# Mutational analysis of a nanobody designed against a DUF3224 domain-containing protein

Target, a DUF3224 domain-containing protein from Nonomuraea: MVTLTKTFSGDLTGTSLVTMLIATTPVTESRSYVALERIEGTLDGRPGSFVVQHDATSDDGEQTLRIRVVADSGTGELRGLRGEMDIVIGPDGGHSYTFDYTL

Starting nanobody (the binder), numbered sequentially along the chain: QVQLQESGGGLVQAGGSLRLSCAASGTISSADEMGWYRQAPGKEREFVATIFTDGTTNYADSVKGRFTISRDNAKNTVYLQMNSLKPEDTAVYYCAVINYEGRMKYYWGQGTQVTVSS

The two are predicted to dock like this:
Amino acid sequence: MVTLTKTFSGDLTGTSLVTMLIATTPVTESRSYVALERIEGTLDGRPGSFVVQHDATSDDGEQTLRIRVVADSGTGELRGLRGEMDIVIGPDGGHSYTFDYTL
Amino acid sequence: QVQLQESGGGLVQAGGSLRLSCAASGTISSADEMGWYRQAPGKEREFVATIFTDGTTNYADSVKGRFTISRDNAKNTVYLQMNSLKPEDTAVYYCAVINYEGRMKYYWGQGTQVTVSS
Repeated sequence: MVTLTKTFSGDLTGTSLVTMLIATTPVTESRSYVALERIEGTLDGRPGSFVVQHDATSDDGEQTLRIRVVADSGTGELRGLRGEMDIVIGPDGGHSYTFDYTL
Repeated sequence: QVQLQESGGGLVQAGGSLRLSCAASGTISSADEMGWYRQAPGKEREFVATIFTDGTTNYADSVKGRFTISRDNAKNTVYLQMNSLKPEDTAVYYCAVINYEGRMKYYWGQGTQVTVSS
């Protein structure tokens, strides 16, 4: 079990705490993790908190990732939040997030 | 600018010991998992040992009891203490960092030769 903190900037600002369970194998690029991430901050000007769950796999380097809002985890102005996030790798190799959500 | 630098390889007689180290520098400001993999000539790269930031370790069965992995989180450095070396341990040893940032990011060193003579 691994715990991480993250800082967000842009349309989603704030911080989060990530708790992961990781499965490794003798094949380096075959591994998986699941995580819960509690985010506290502001989304498009609406303050609150919410939880997303991660489901990530690497099958000999072939990766899948799904990040979904835990239903009814939203607080404050984020009550009722539903949606999915993804990580987008830009032309410079940098990471950014997309967040397709409803309130 | 991402670099993994291995050191400590060399020639040693069977039964001897070596200590490998690998420092992560540049944009690797934290390393969730650090580890060692090895590749003998004509063989596929194989897992040796890994260690997470919280100290959790995993070892290949072939090295359990002989090898010890450790890390210094402040220096972003991983170590492999190799005891009771056997000719079968002869390989190029690669340092790796795996970060879990949604998709996994894999970083590999250039490798250091370990040769165990009988």

All structures and effects were computed rather than measured, by comparing predicted interfaces.

## CDR3 and its CDR2 neighbours

Round 1 introduced p.Tyr100Lys and p.Met104Ser into the binder, which was then predicted to bind far more weakly. No reliable pose emerged. Tyr100 had rested against target Met20, Ile22 and Tyr33 and hydrogen-bonded to Arg31, while Met104 had covered target Tyr33, Ala56, Thr57 and Ser58. A charged lysine and a small serine probably could not replace these nonpolar surfaces.

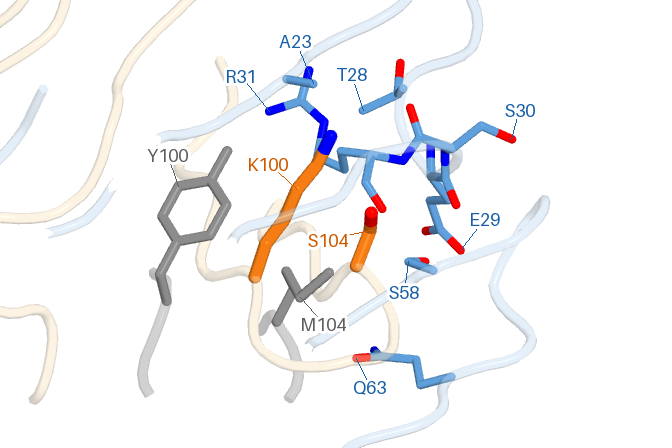
The p.Tyr100Lys and p.Met104Ser variant laid onto the earlier pose near target Arg31, Ser58 and Gln63, with old side chains gray, new ones orange and target residues blue. Here and below, any dashes link polar atoms that lie close in one sampled model; only those that persist from model to model count as bonds in the text.

With p.Asn58His and p.Gly102Pro in round 2, predicted affinity was essentially unchanged. Binder residue 58 only grazed target Thr24 in either form. Pro102 kept the glycine's backbone hydrogen bond to target Tyr33 and added contact with Ile87 and His95. The loop appeared to accommodate the ring without net benefit, and the starting design remained the current lead.

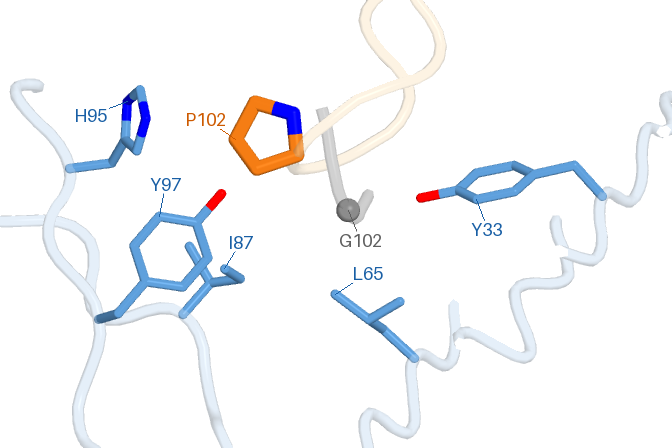
Binder p.Gly102Pro beside target Tyr33, Ile87 and His95.

Round 3 paired p.Thr53Arg with p.Arg103Pro and was expected to leave affinity about the same, so neither was kept. Binder residue 53 never engaged the target steadily. Arg103 had lain along target Gln63 and Leu65, with a salt bridge to Asp86 and a hydrogen bond to the Ile87 backbone. Proline instead met target Ile87 and Ile89, and this nonpolar contact may have offset the lost polar bonds.

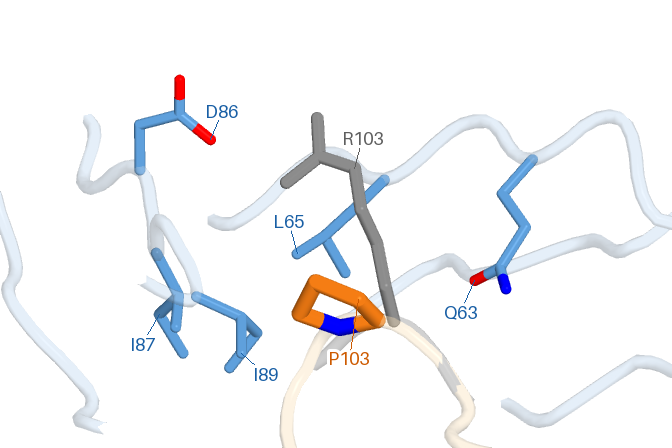
Binder p.Arg103Pro with target Gln63, Leu65, Asp86, Ile87 and Ile89.

In round 4, p.Phe52Gly and p.Tyr100Arg were predicted to diminish binding sharply. The complex could not be placed with confidence. Glycine removed the ring that had covered target Val2 and Ile22, and arginine put a positive charge where tyrosine had bonded to target Arg31. Either lost packing or repulsion could have been responsible.

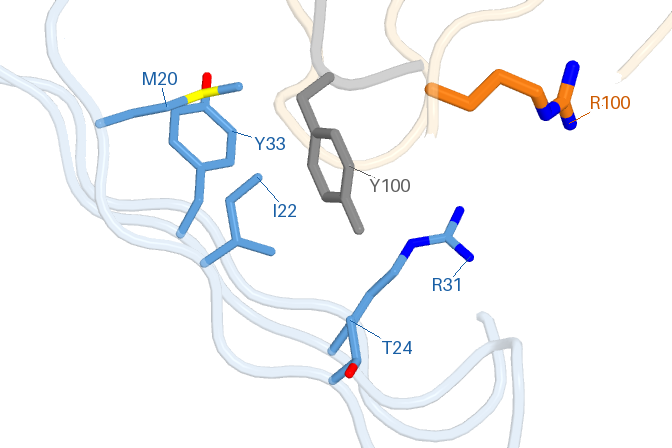
Binder p.Tyr100Arg near target Met20, Ile22, Arg31 and Tyr33.

## The surface around target Arg31

Predicted affinity decreased steeply in round 5, which combined p.Glu33Ile and p.Asp54Leu. Again there was no dependable pose. Binder Glu33 had formed a salt bridge with target Arg31, whereas Asp54 had only brushed target Met1. Leaving the arginine beside a hydrocarbon was the likelier cost, although the mutations were not separated.

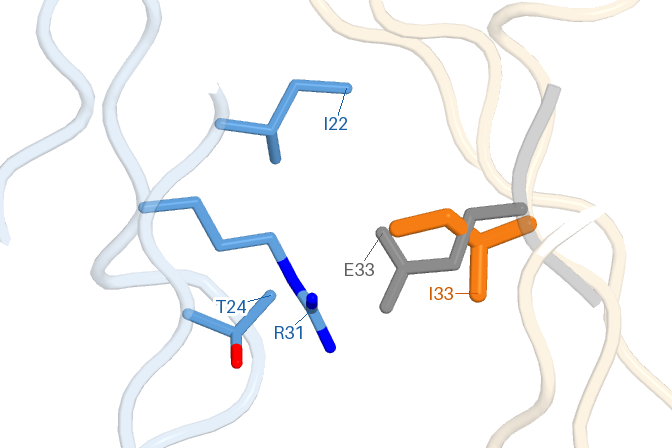
Binder p.Glu33Ile near target Ile22, Thr24 and Arg31.

The round 6 variant, p.Tyr100Phe with p.Met104Tyr, was predicted to bind more weakly. Lacking the hydroxyl, Phe100 lost the hydrogen bond to target Arg31 and retained only the Ile22 contact. Tyr104 hydrogen-bonded to target Ser58 and the Glu29 backbone but left the methionine's place against Tyr33, Ala56 and Thr57. Binder Tyr37 and Ile98 also lost their hold on target Arg31. The new polar bonds apparently did not repay these losses.

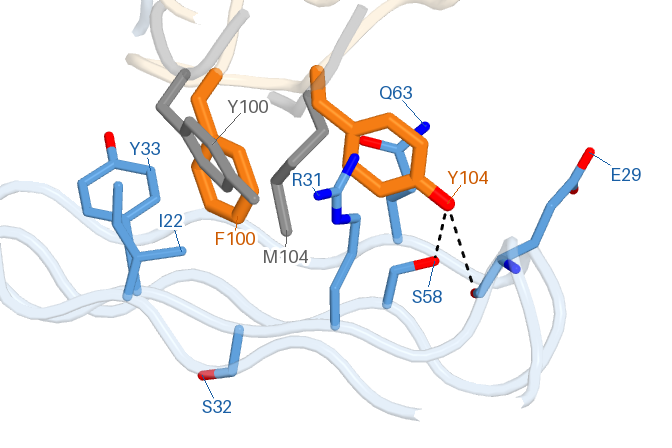
Binder p.Met104Tyr and p.Tyr100Phe with target Ile22, Glu29, Arg31, Tyr33 and Ser58.

Round 7 tested p.Tyr100Lys with p.Tyr106Ile, a pair expected to reduce affinity greatly. No credible pose remained. Binder Tyr106 had spread over target Thr28, Glu29 and Arg31 and hydrogen-bonded to Ser58, which isoleucine's side chain cannot do. As in rounds 1 and 4, a positive charge at binder position 100 accompanied the loss, suggesting a poor match with target Arg31 and its nonpolar neighbours.

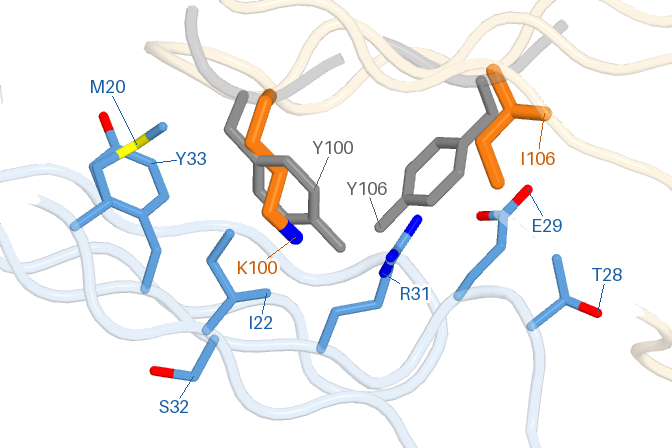
Binder p.Tyr100Lys and p.Tyr106Ile near target Ile22, Glu29, Arg31 and Tyr33.

## CDR3 along the target strands, and the CDR2 rim

For p.Ile98Val and p.Arg103His in round 8, predicted affinity held steady and the current lead was retained. The shorter Val98 still reached target Arg31. His103 gave up the salt bridge to target Asp86 but kept the bond to the Ile87 backbone and nestled among Leu65, Ile87 and Ile89. As with proline, packing seemed able to stand in for charge.

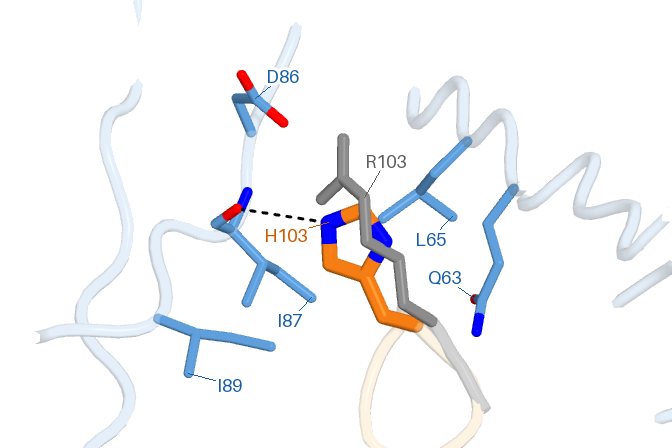
Binder p.Arg103His with target Leu65, Asp86, Ile87 and Ile89.

Round 9 brought p.Asn58Gly and p.Met104Gln, and the binder was predicted to bind much more weakly. Its position on the target became uncertain. Because binder Asn58 had made little contact, suspicion fell on Gln104, which resembles methionine in size but would bring a polar amide against target Tyr33 and Ala56. Added flexibility from the glycine could not be excluded.

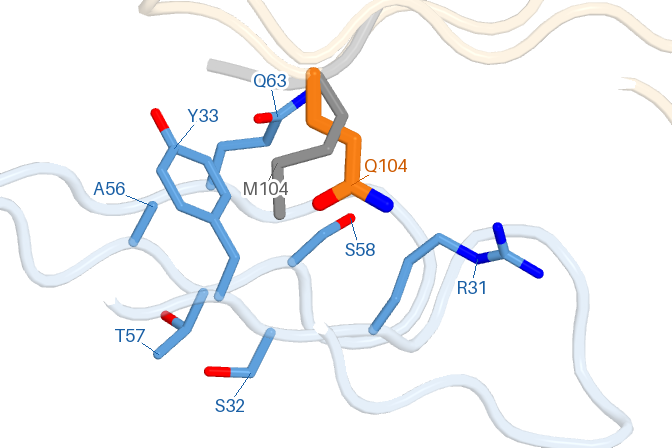
The p.Met104Gln variant laid onto the earlier pose near target Tyr33, Ala56, Thr57 and Ser58.

In round 10, p.Thr53Trp and p.Asp54Met were predicted to have little effect on binding and were set aside. Neither larger side chain found a lasting partner, and binder Phe52 exchanged target Val2 for Thr24. Tolerance of methionine at position 54 supported the idea that Glu33 had been the more important loss in round 5.

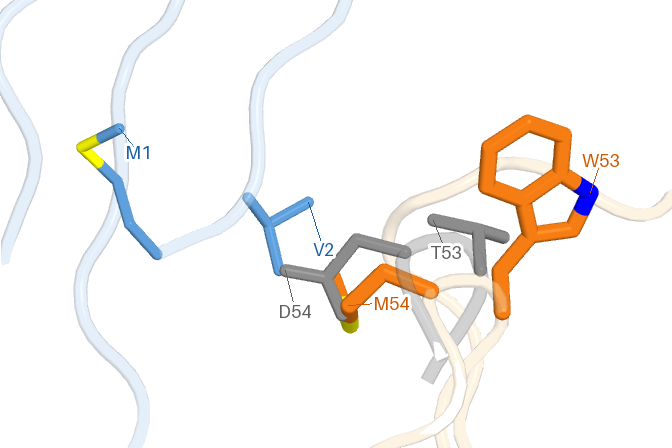
Binder p.Asp54Met and p.Thr53Trp near target Met1 and Val2.

## CDR1 and CDR3 on either side of target Arg31

The round 11 mutations, p.Asp32Thr and p.Met104Ile, were predicted to boost binding. Binder Asp32 had skimmed target Leu4, and threonine made no stable contact. Ile104 sat against target Arg31, Tyr33 and Ser58 and preserved the backbone hydrogen bond to Gln63. Binder Tyr106 and Trp108 gained hydrogen bonds to target Glu29. A compact, branched side chain may have seated the loop better, though Thr32 could also have contributed. This variant became the current lead.

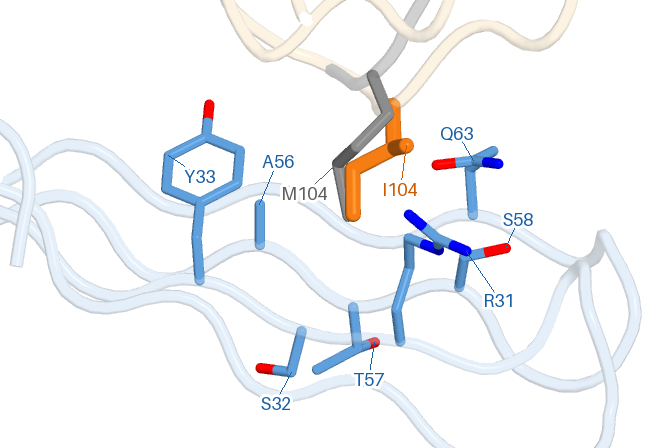
Binder p.Met104Ile with target Arg31, Tyr33, Ser58 and Gln63.

Adding p.Ile98Pro and p.Arg103His in round 12 was expected to reduce affinity. Pro98 no longer touched target Arg31, and His103 kept Gln63 and Leu65 without the Asp86 salt bridge. Hydrogen bonds from binder Tyr37 and Tyr106 disappeared too. Since histidine had been tolerated in round 8, proline, which restricts the backbone and lacks an amide hydrogen, was the more plausible cause.

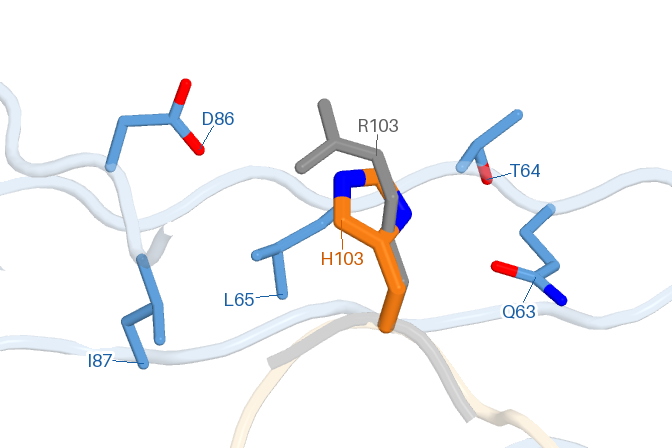
Binder p.Arg103His with target Gln63, Leu65, Asp86 and Ile87.

The round 13 variant carried p.Thr27Gln and p.Tyr106Phe and was predicted to bind about as tightly as the current lead, which was kept. Gln27 made a new contact with target Gly93. Phe106 lost the hydrogen bonds to target Glu29 and Ser58 but still lay against both residues and Arg31, suggesting that the ring mattered more than its hydroxyl.

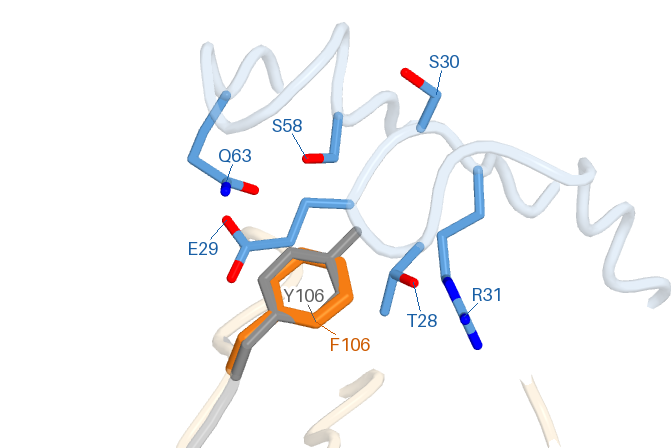
Binder p.Tyr106Phe with target Glu29, Arg31 and Ser58.

With p.Glu33Asp and p.Ile98Val in round 14, predicted affinity increased. Val98 maintained contact with target Arg31, while the shorter Asp33 lost the salt bridge and scarcely reached it. Elsewhere, binder Ala31 met target Leu4, and binder Asp54 engaged target Val2 and the Thr3 backbone. Shorter side chains may have let CDR1 and CDR2 settle closer, but neither mutation was tested alone. Both were carried into the current lead.

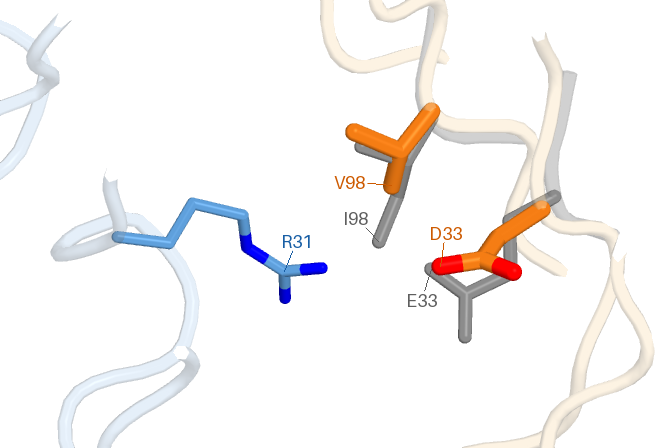
Binder p.Glu33Asp and p.Ile98Val beside target Arg31.

## The pocket beside target Tyr33 and Ser58

Round 15 combined p.Ser29Phe and p.Ile104Phe, which were predicted to diminish binding substantially. Phe29 lay against target His95, which serine had hardly reached. Phe104 kept the isoleucine's contacts and extended to target Ser32, Ala56 and the body of Gln63. However, binder Ala31 left target Leu4, and binder Asp54 and Tyr100 lost hydrogen bonds. The larger ring may have displaced the nanobody.

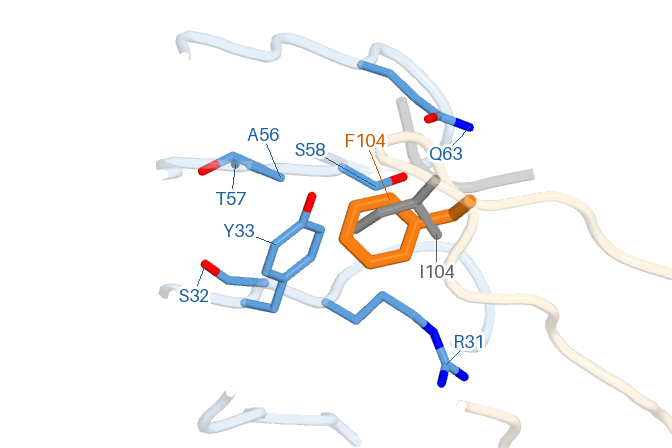
Binder p.Ile104Phe with target Arg31, Ser32, Tyr33, Ala56 and Gln63.

In round 16, the binder bearing p.Thr32Asn and p.Ile104Phe was predicted to bind far more weakly. Residue 32 stayed clear of the target, and Phe104 made the same broad contacts. Binder Asp33 gained a salt bridge to target Arg31, but Tyr37 lost its bond to that arginine and Asp54 withdrew from target Val2 and Thr3. The recurrence pointed to Phe104.

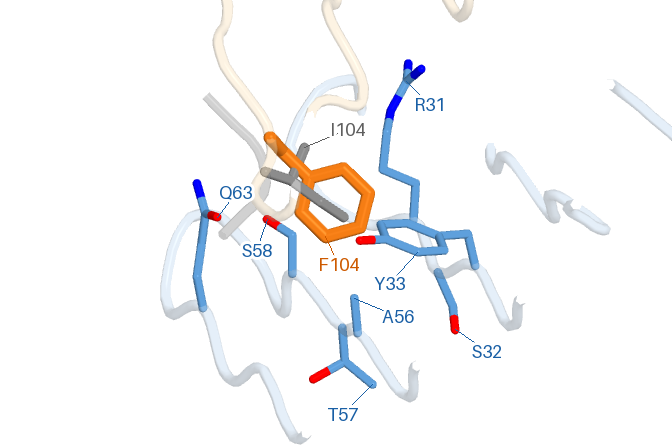
Binder p.Ile104Phe amid target Arg31, Tyr33, Thr57 and Ser58.

Round 17 joined p.Ile104Phe to p.Tyr106Ile, and predicted affinity decreased markedly. Ile106 touched only target Thr28 and Glu29, giving up the tyrosine's hydrogen bonds and its contacts with Arg31 and Ser58. Phe104 again contacted a wide patch while binder Ala31 and Asp54 lost packing. Its poor showing with each partner mutation suggested that the ring was too bulky for this site.

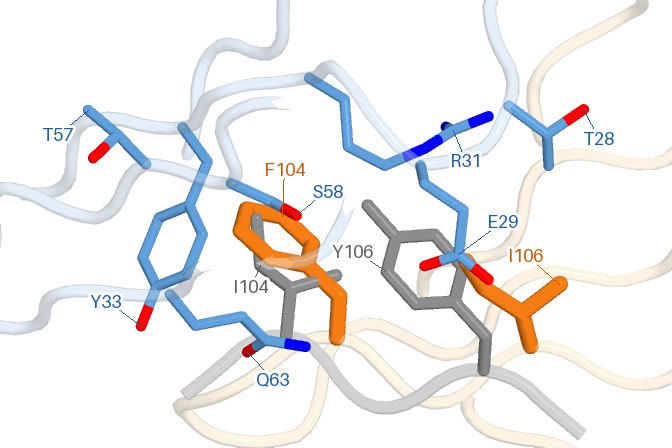
Binder p.Ile104Phe and p.Tyr106Ile with target Thr28, Glu29, Arg31, Tyr33 and Ser58.

## The resulting design and the target's preferences

The best design came from round 14 and carried p.Asp32Thr, p.Glu33Asp, p.Ile98Val and p.Met104Ile. It was predicted to bind far more tightly than the starting nanobody, with moderate confidence in the modelled interface.

Final sequence: QVQLQESGGGLVQAGGSLRLSCAASGTISSATDMGWYRQAPGKEREFVATIFTDGTTNYADSVKGRFTISRDNAKNTVYLQMNSLKPEDTAVYYCAVVNYEGRIKYYWGQGTQVTVSS

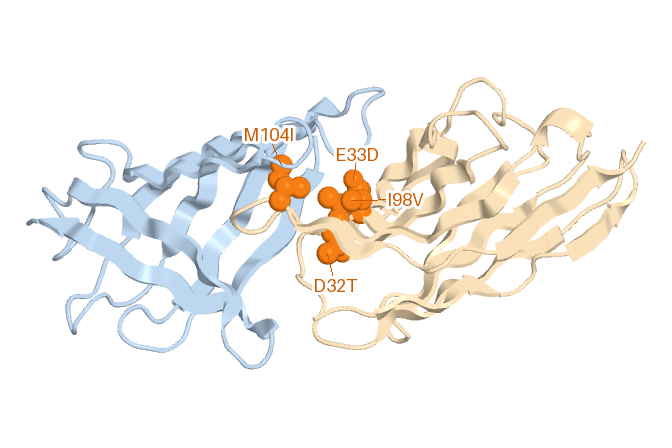
The whole final complex, with the target pale blue, the binder pale orange and side chains that differ from the start shown as orange spheres.

The predictions favored an interface carried by CDR3 around target Arg31 and Tyr33. At binder position 100 they favored tyrosine, combining nonpolar contact with a hydrogen bond to target Arg31. Position 104 suited an aliphatic side chain, with isoleucine in the best design. Position 106 suited an aromatic ring, and position 98 valine or isoleucine. In support, binder Phe52 covered target Val2, Leu4 and Ile22, while framework Tyr37 and Trp108 held target Thr28. An acidic residue at binder position 33 accompanied every improvement, though its salt bridge appeared dispensable. Binder positions 53, 102 and 103 tolerated change without predicted gain.

Within the limits of paired mutations, the predictions argued against positive charge at binder position 100, polar or aromatic residues at 104, proline at 98, glycine at 52, and isoleucine at 33 or 106. They favored side chains that fitted their site and left neighbouring contacts intact over those that simply touched more of the target.